Engineer: The target is a DJ-1/PfpI domain-containing protein from unclassified Candidatus Micrarchaeota.

Target sequence: MAGVAGMKKVLFVIAPTDYQDIELAEPMAKIAKAGCEIVVASTRAGTARGVFGGSVQAQALPKSSEGFDAVVFIGGGGVEEHLLYCNASVLALTKDFASKGKLVAAICIGPRILAKAGVVQGKRVAAFPDEETIEMLRSAGANYTGAPVERDGRIITADGPSSARAFGRAISEAI

Starting binder sequence: QLSKEEYEKKRKQFIKNFKEALEKLSELSDLSGSEIFKKVSELFKKRYEDDLELFKKFEKLLY

A model of the two together, with the target as the first chain:
């Protein structure tokens, strides 16, 4: 019973522009319905803008996983435009969640972040099926499967907006 | 053999048309955003069946 164990807190990380609106909205709705607290953060605090014109207020990235039960990296062209997978603070945050055994999830090209953080060695992963993303994952020692959604231990990944609902369900079941 | 100007015009129109289709289908149904995205993507793939390479380039803009 979730209310007895205390409220879970989930961190969503998005690019400041061109985050994928559906990949954010669908898992957020599922996780909110499950009674979890949600925080949305970006590499720049303020109004973030989605590829389809949505907006959301984002905090600055937290310095660590403290106080959070899961982190969810949302895709969209903004992940590449802003090189989130080359951002030292993003990578350090990812490593901190993983090193503490907390849930780490990523969708679409968001798994590039997990690859560069070095947290997917030996893990089955899904991702957007472009050549660059697949190469990053394989170079990081991951087993890219081509499935819509993968869960391997505390790592949950998905391939894009068509899988966003299933991705959110997998996260809510794992928390 | 599209010029740079012609390509950019088609790219912008693709995004605009796709967004409009998402909005319209959302107004007409109770489907999830994932299901709506999937249905619109299938319709657009059919619309571009005579130039699948162009569709692949534009489809990437949606992710």

Analyst: All structures and binding changes here are computed predictions, not laboratory measurements.

Engineer: The first trial gives the binder lysine in place of Arg11 and aspartate in place of Ser32. Is this predicted to enhance binding?

Analyst: Yes, and it becomes the parent sequence. Ser32, in a loop, only grazes the target's Glu26 and Arg165, whereas Asp32 lies against Arg165 and forms a salt bridge. That probably outweighs the like charge of Glu26 nearby. Position 11 has no lasting contact either way, though the two substitutions aren't tested separately.

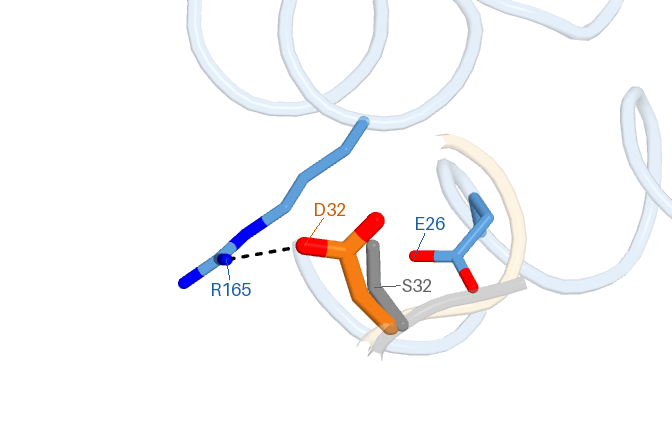
Aspartate in place of Ser32 beside the target's Glu26 and Arg165, with the old side chain gray, the new one orange and target residues blue. Throughout, dashed lines are the polar contacts of just the one model drawn; the text follows the consensus of the predictions, so the two can differ.

Engineer: With serine in place of Asp32 and asparagine in place of Tyr63, does the binder bind more or less avidly?

Analyst: Less avidly, the prediction suggests, so the parent stays. Ser32 gives up the salt bridge to the target's Arg165. At the binder's tip, Asn63 keeps the backbone hydrogen bond to the target's Gly76 and contact with Cys108 and Phe128, but loses Pro161. A new salt bridge from the binder's Lys60 to the target's Glu80 apparently doesn't compensate.

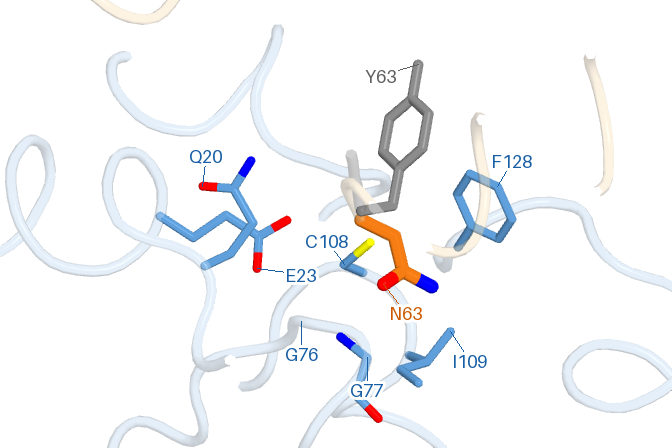
Asparagine in place of Tyr63, near the target's Gly76, Cys108 and Phe128.

Engineer: Do aspartate in place of Glu23, lysine in place of Glu53, valine in place of Leu62 and asparagine in place of Tyr63 weaken or strengthen the association?

Analyst: They are predicted to strengthen it, and all are carried forward. Val62, like leucine, rests on the target's Phe52 and hydrogen-bonds through its backbone to Gln20. Asn63 touches the target's Phe128 and Pro161 but loses Gly76 and Cys108. Meanwhile the binder's Lys60 gains the target's Phe128 and a salt bridge to Asp130, despite nearing the positive Arg112. Positions 23 and 53 stay off the interface. Since Asn63 is tolerated here, Ser32 looks the likelier cause of the previous loss.

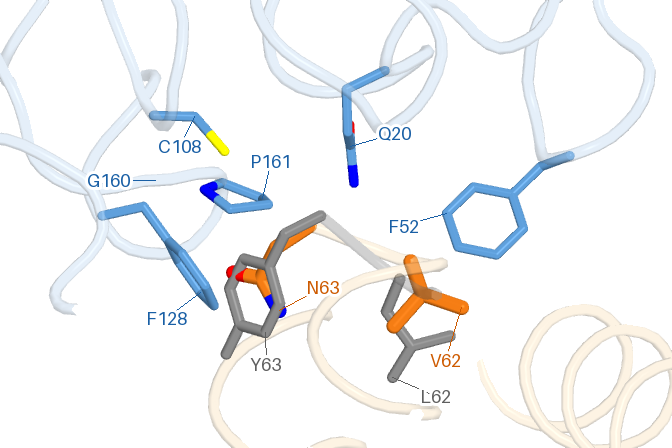
Asparagine in place of Tyr63 and valine in place of Leu62, with the target's Gln20, Phe52, Phe128 and Pro161.

Engineer: Does isoleucine in place of Leu2, with threonine in place of Leu61, enhance binding?

Analyst: No, predicted binding falls sharply, with no reliable complex, and both are dropped. Leu2 has no stable contact and Leu61 only brushes the target's Val51, so the contacts don't explain it.

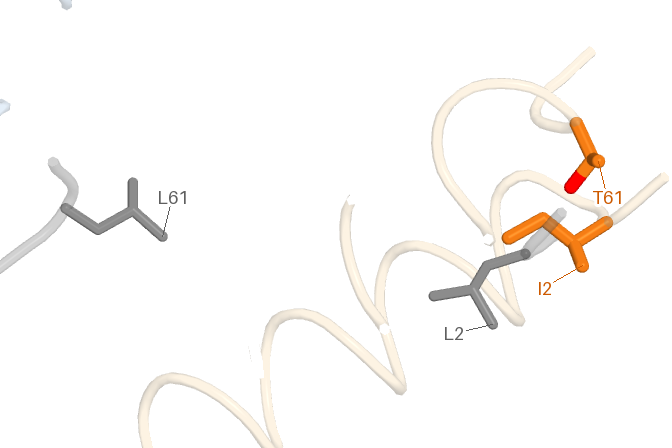
Threonine in place of Leu61 and isoleucine in place of Leu2, overlaid on the parent's pose, with no target residue close enough to draw.

Engineer: After glutamate in place of Asp32, tyrosine in place of Leu61 and isoleucine in place of Val62, is binding more or less avid?

Analyst: Far less avid in the prediction, so the parent stands. The binder can't be placed with confidence. Glutamate's extra length might misalign its charge between the target's Arg165 and Glu26, or the bulkier helix 3 residues might fit poorly near Val51 and Phe52.

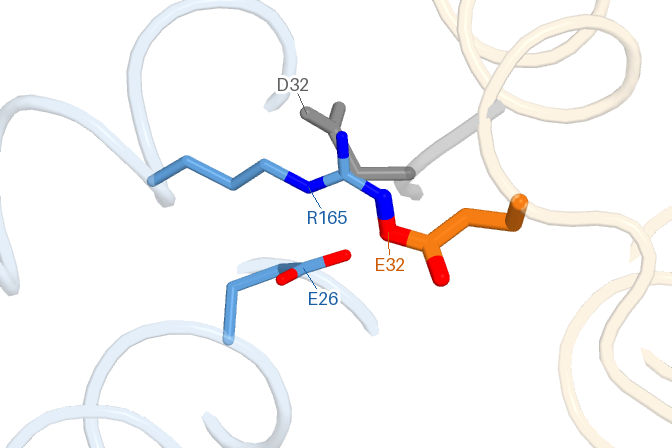
Glutamate in place of Asp32, with the target's Glu26 and Arg165.

Engineer: Do alanine in place of Gly33, leucine in place of Arg47 and threonine in place of Leu61 weaken or strengthen the association?

Analyst: Neither, as modelled, and the parent is kept. Gly33, in helix 2, makes a backbone hydrogen bond to the target's Glu26; Ala33 trades it for slight contact with Ile22 and Glu26. Position 47 remains uninvolved, and Thr61 skims the target's Val51 as leucine does. Thr61 therefore isn't always disruptive.

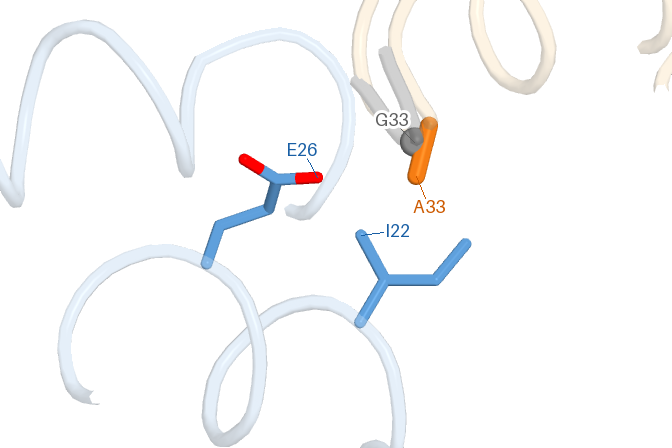
Alanine in place of Gly33, with the target's Ile22 and Glu26.

Engineer: Does the variant with serine in place of Asp32, tyrosine in place of Phe37 and phenylalanine in place of Val62 enhance binding?

Analyst: No, a large drop is predicted, and it is set aside. Ser32 touches the target's Arg165 without a salt bridge. Tyr37 keeps phenylalanine's contacts with the target's Ile22, Phe52 and Pro161, but brings a hydroxyl to that nonpolar patch. Phe62 retains valine's contacts and adds the target's Val51. The lost charge pair and the hydroxyl are both plausible costs.

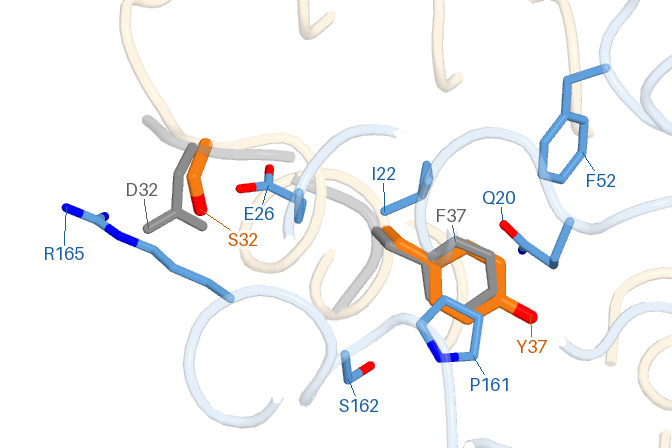
Tyrosine in place of Phe37 and serine in place of Asp32, with the target's Ile22, Phe52, Pro161 and Arg165.

Engineer: With aspartate in place of Gly33 and leucine in place of Phe37, does it bind more or less avidly?

Analyst: Much less avidly, by prediction, with no dependable binding position, so neither is kept. Asp33 would put a negative charge where glycine bonds to the target's Glu26, and leucine may cover Ile22, Phe52 and Pro161 less fully than an aromatic ring.

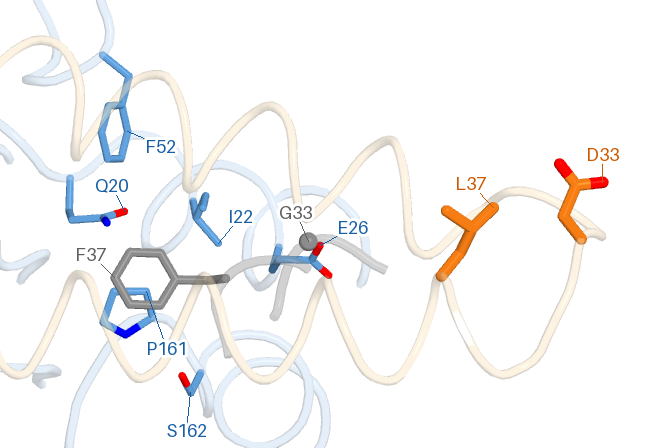
Leucine in place of Phe37 and aspartate in place of Gly33, overlaid on the parent's pose near the target's Ile22, Glu26, Phe52 and Pro161.

Engineer: Do methionine in place of Leu22 and proline in place of Leu52 weaken or strengthen the association?

Analyst: They strengthen it in the model, giving a new parent sequence. The binder's Met22 sits on the target's Ile22 and Phe52, as leucine does, and its helix 1 neighbor Ile15 now reaches Phe52 too. Flexible methionine may let that helix settle better. The binder's Pro52, in helix 3, has no regular target contact but could act through the fold.

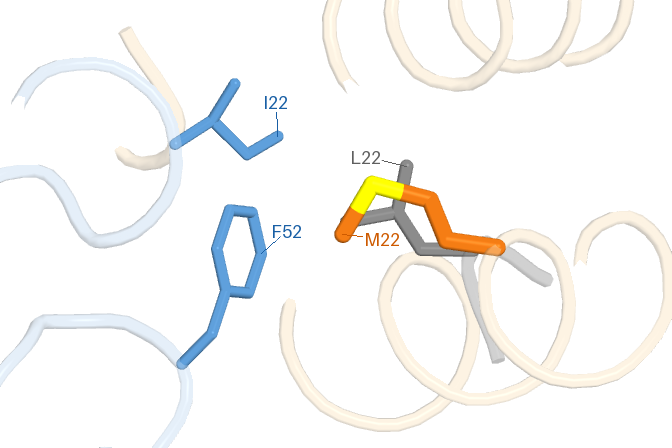
Methionine in place of Leu22, with the target's Ile22 and Phe52.

Engineer: Does proline in place of Lys19, with asparagine in place of Asp32, enhance binding?

Analyst: No, computed binding is far weaker and the binder's placement is uncertain, so the parent remains. Lys19 lies against the target's Phe52, and proline could distort helix 1 there. Asparagine has aspartate's shape but no charge to pair with the target's Arg165.

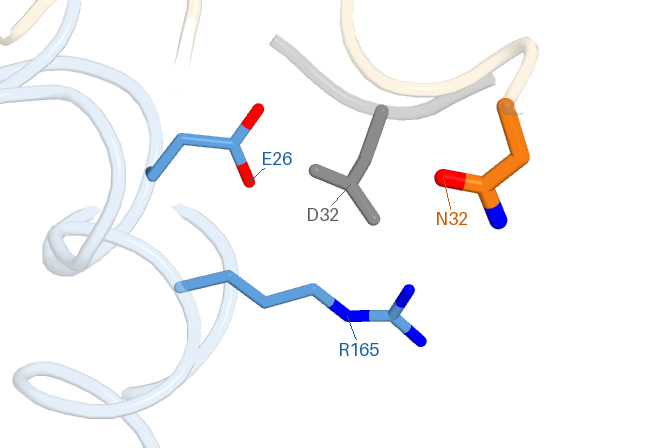
Asparagine in place of Asp32, overlaid on the parent's pose beside the target's Glu26 and Arg165.

Engineer: After leucine in place of Met22, lysine in place of Leu28, leucine in place of Val62 and tyrosine in place of Asn63, is binding more or less avid?

Analyst: Less avid, the model suggests, and these are discarded. Leu22 keeps the target's Phe52 but loses Ile22. Leu62 matches valine's contacts, Tyr63 adds a backbone hydrogen bond to the target's Gly77, and position 28 stays clear. The binder's Ile15 and Lys60 also lose the target's Phe52 and Asp130, respectively. Those contacts arrived with earlier gains, which suggests they matter.

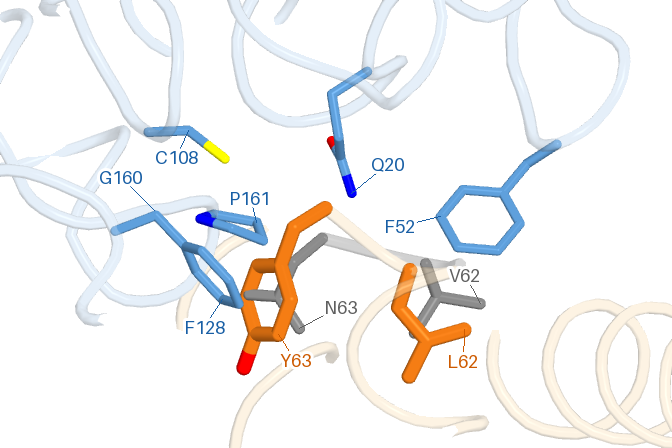
Tyrosine in place of Asn63 and leucine in place of Val62, with the target's Gln20, Phe52, Phe128 and Pro161.

Engineer: Do leucine in place of Asp32 and methionine in place of Phe37 weaken or strengthen the association?

Analyst: They are expected to weaken it greatly, leaving no trustworthy complex, so the parent is unchanged. Leucine can't form a salt bridge with the target's Arg165, and methionine offers no flat ring to Ile22, Phe52 and Pro161. Either could be responsible.

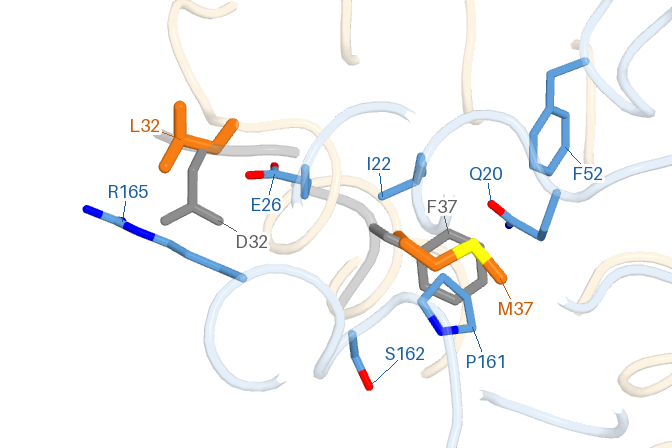
Methionine in place of Phe37 and leucine in place of Asp32, with the target's Ile22, Phe52, Pro161 and Arg165.

Engineer: Does the variant with alanine in place of Gly33, tyrosine in place of Glu59 and threonine in place of Leu61 enhance binding?

Analyst: Yes, it is predicted to, and it becomes the parent. Ala33 gives up glycine's hydrogen bond but now nestles against the target's Ile22 and Glu26. Tyr59 lightly touches the target's Phe128, where glutamate has no contact, and Thr61 still grazes Val51. Ala33 and Thr61 brought no gain earlier alongside Leu47, so the difference may lie in Tyr59, the absence of Leu47 or the newer parent.

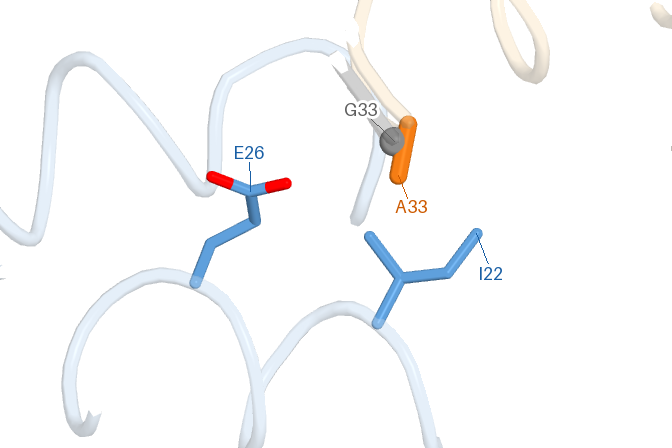
Alanine in place of Gly33, beside the target's Ile22 and Glu26.

Engineer: With leucine in place of Ile15, isoleucine in place of Lys19, asparagine in place of Lys60 and histidine in place of Asn63, does it bind more or less avidly?

Analyst: Far less avidly, as computed, and none is kept. Position 15 loses the target's Val51 and Phe52, position 19 loses Phe52, and the binder's Met22 slips off the target's Ile22. Asn60 still touches the target's Phe128 but lacks lysine's salt bridges to Glu80 and Asp130. His63 adds the target's Cys108 but loses the backbone bond this parent makes to Gly76. The cost may be spread over both helices.

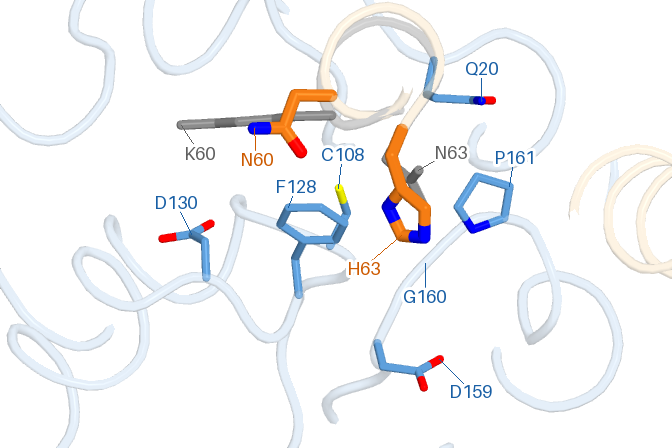
Histidine in place of Asn63 and asparagine in place of Lys60, with the target's Cys108, Phe128, Asp130 and Pro161.

Engineer: Do asparagine in place of Gln1 and proline in place of Lys4 weaken or strengthen the association?

Analyst: Neither, in the prediction, so the parent stays. Both positions are off the interface before and after, and proline is often tolerated near the start of a helix.

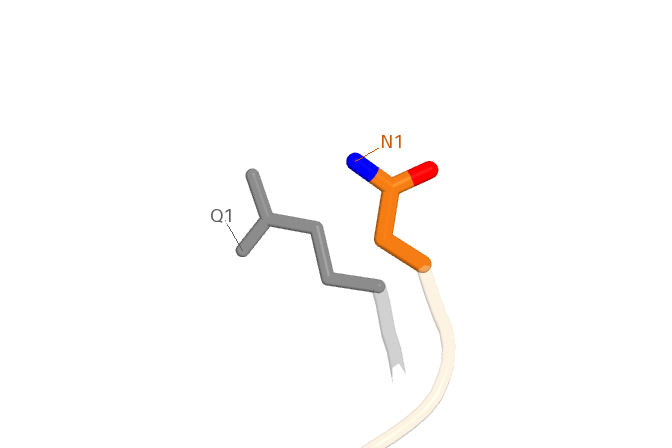
Asparagine in place of Gln1, with no target residue near enough to draw.

Engineer: Do methionine in place of Ile15, glutamine in place of Lys38 and phenylalanine in place of Lys60 enhance binding?

Analyst: No, predicted binding is about the same, and the parent is retained. Met15 loses the target's Phe52 and only brushes Val51, while the binder's Met22 loses the target's Ile22. Gln38 stays against the target's Ser162 and adds a backbone hydrogen bond. Phe60 exchanges salt bridges for packing against the target's Glu80, Ile109 and Phe128, avoids the like charge of Arg112, and is joined on Phe128 by the binder's Tyr59. Gains and losses may cancel.

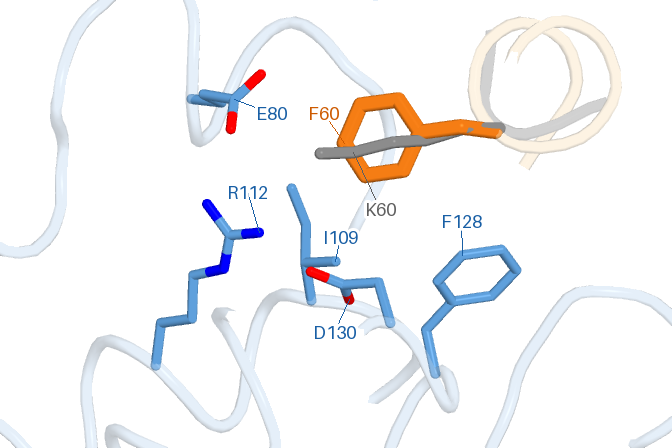
Phenylalanine in place of Lys60, with the target's Glu80, Ile109, Arg112, Phe128 and Asp130.

Engineer: After arginine in place of Ile15, tyrosine in place of Phe18, arginine in place of Lys19 and lysine in place of Asp32, is binding more or less avid?

Analyst: Less avid, the prediction indicates, so these are dropped. Arg15 leaves the target's Val51 and Phe52, though Tyr18 and Arg19 stay on Phe52 and Arg19 hydrogen-bonds to its backbone. Lys32 meets the target's Arg165 with a like charge instead of a salt bridge. The binder's Ser34 trades hydrogen bonds to the target's Pro161 and Ala164 for Glu26, and Met22 loses the target's Ile22. The charge reversal and lost packing probably both contribute.

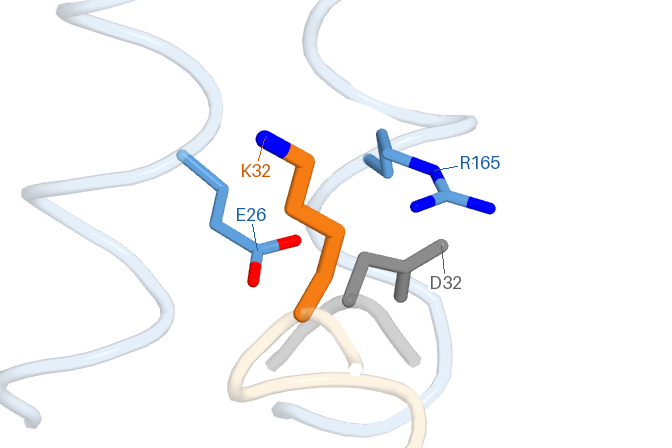
Lysine in place of Asp32, with the target's Glu26 and Arg165.

Engineer: Do isoleucine in place of Ala33 and aspartate in place of Phe37 weaken or strengthen the association?

Analyst: They weaken it severely in the model, with no credible bound arrangement, and neither is kept. Isoleucine may crowd the target's Ile22 and Glu26, while aspartate puts a charge where the ring meets Ile22, Phe52, Pro161 and Ser162.

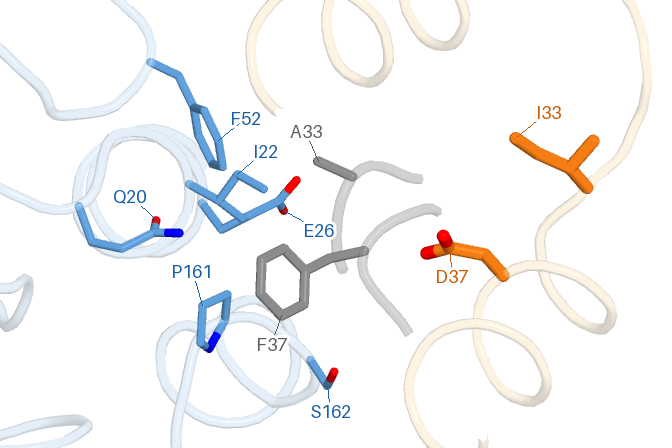
Aspartate in place of Phe37 and isoleucine in place of Ala33, overlaid on the parent's pose near the target's Ile22, Glu26, Phe52 and Pro161.

Engineer: Which design comes out best overall?

Analyst: The parent that gains Ala33, Tyr59 and Thr61. It has a confidently modelled interface and is predicted to bind far better than the start.

Final binder sequence: QLSKEEYEKKKKQFIKNFKEAMDKLSELSDLDASEIFKKVSELFKKRYEDDPKLFKKFYKTVN

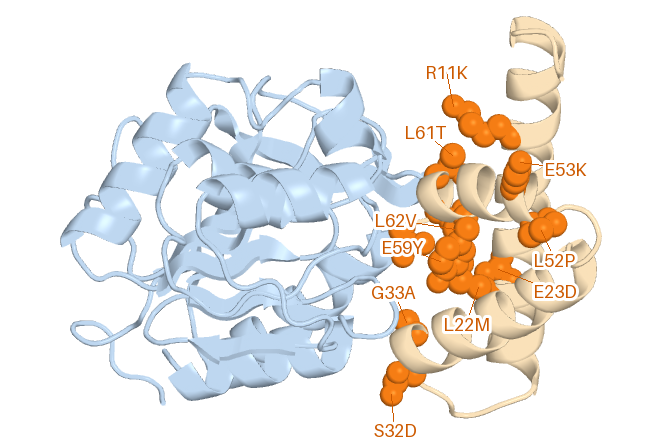
The whole final complex, with the target pale blue, the binder pale orange and side chains that differ from the start as orange spheres.

Engineer: What does this target want from a binder?

Analyst: The predictions favor nonpolar cover for the target's Phe52, supplied by the binder's Ile15, Phe18, Met22, Phe37, Val62 and the long side chain of Lys19. They favor aspartate at binder position 32 facing the target's Arg165, a small residue at 33, and phenylalanine at 37. The binder's Ser34, never varied, hydrogen-bonds to the backbone of the target's Pro161, Ala164 and Arg165.

Near the target's Phe128, binder position 60 appears to accept lysine for salt bridges to Glu80 and Asp130, or phenylalanine for packing. Positions 62 and 63 add backbone hydrogen bonds to the target's Gln20 and Gly76, with no apparent need for large side chains.

The predictions argue against replacing the binder's Asp32 or Phe37, putting bulk or charge at 33, or pulling helix 1 off the target's Phe52. Every variant replacing Asp32 or Phe37 fares worse, though substitutions always come in groups, so their individual roles remain inferences.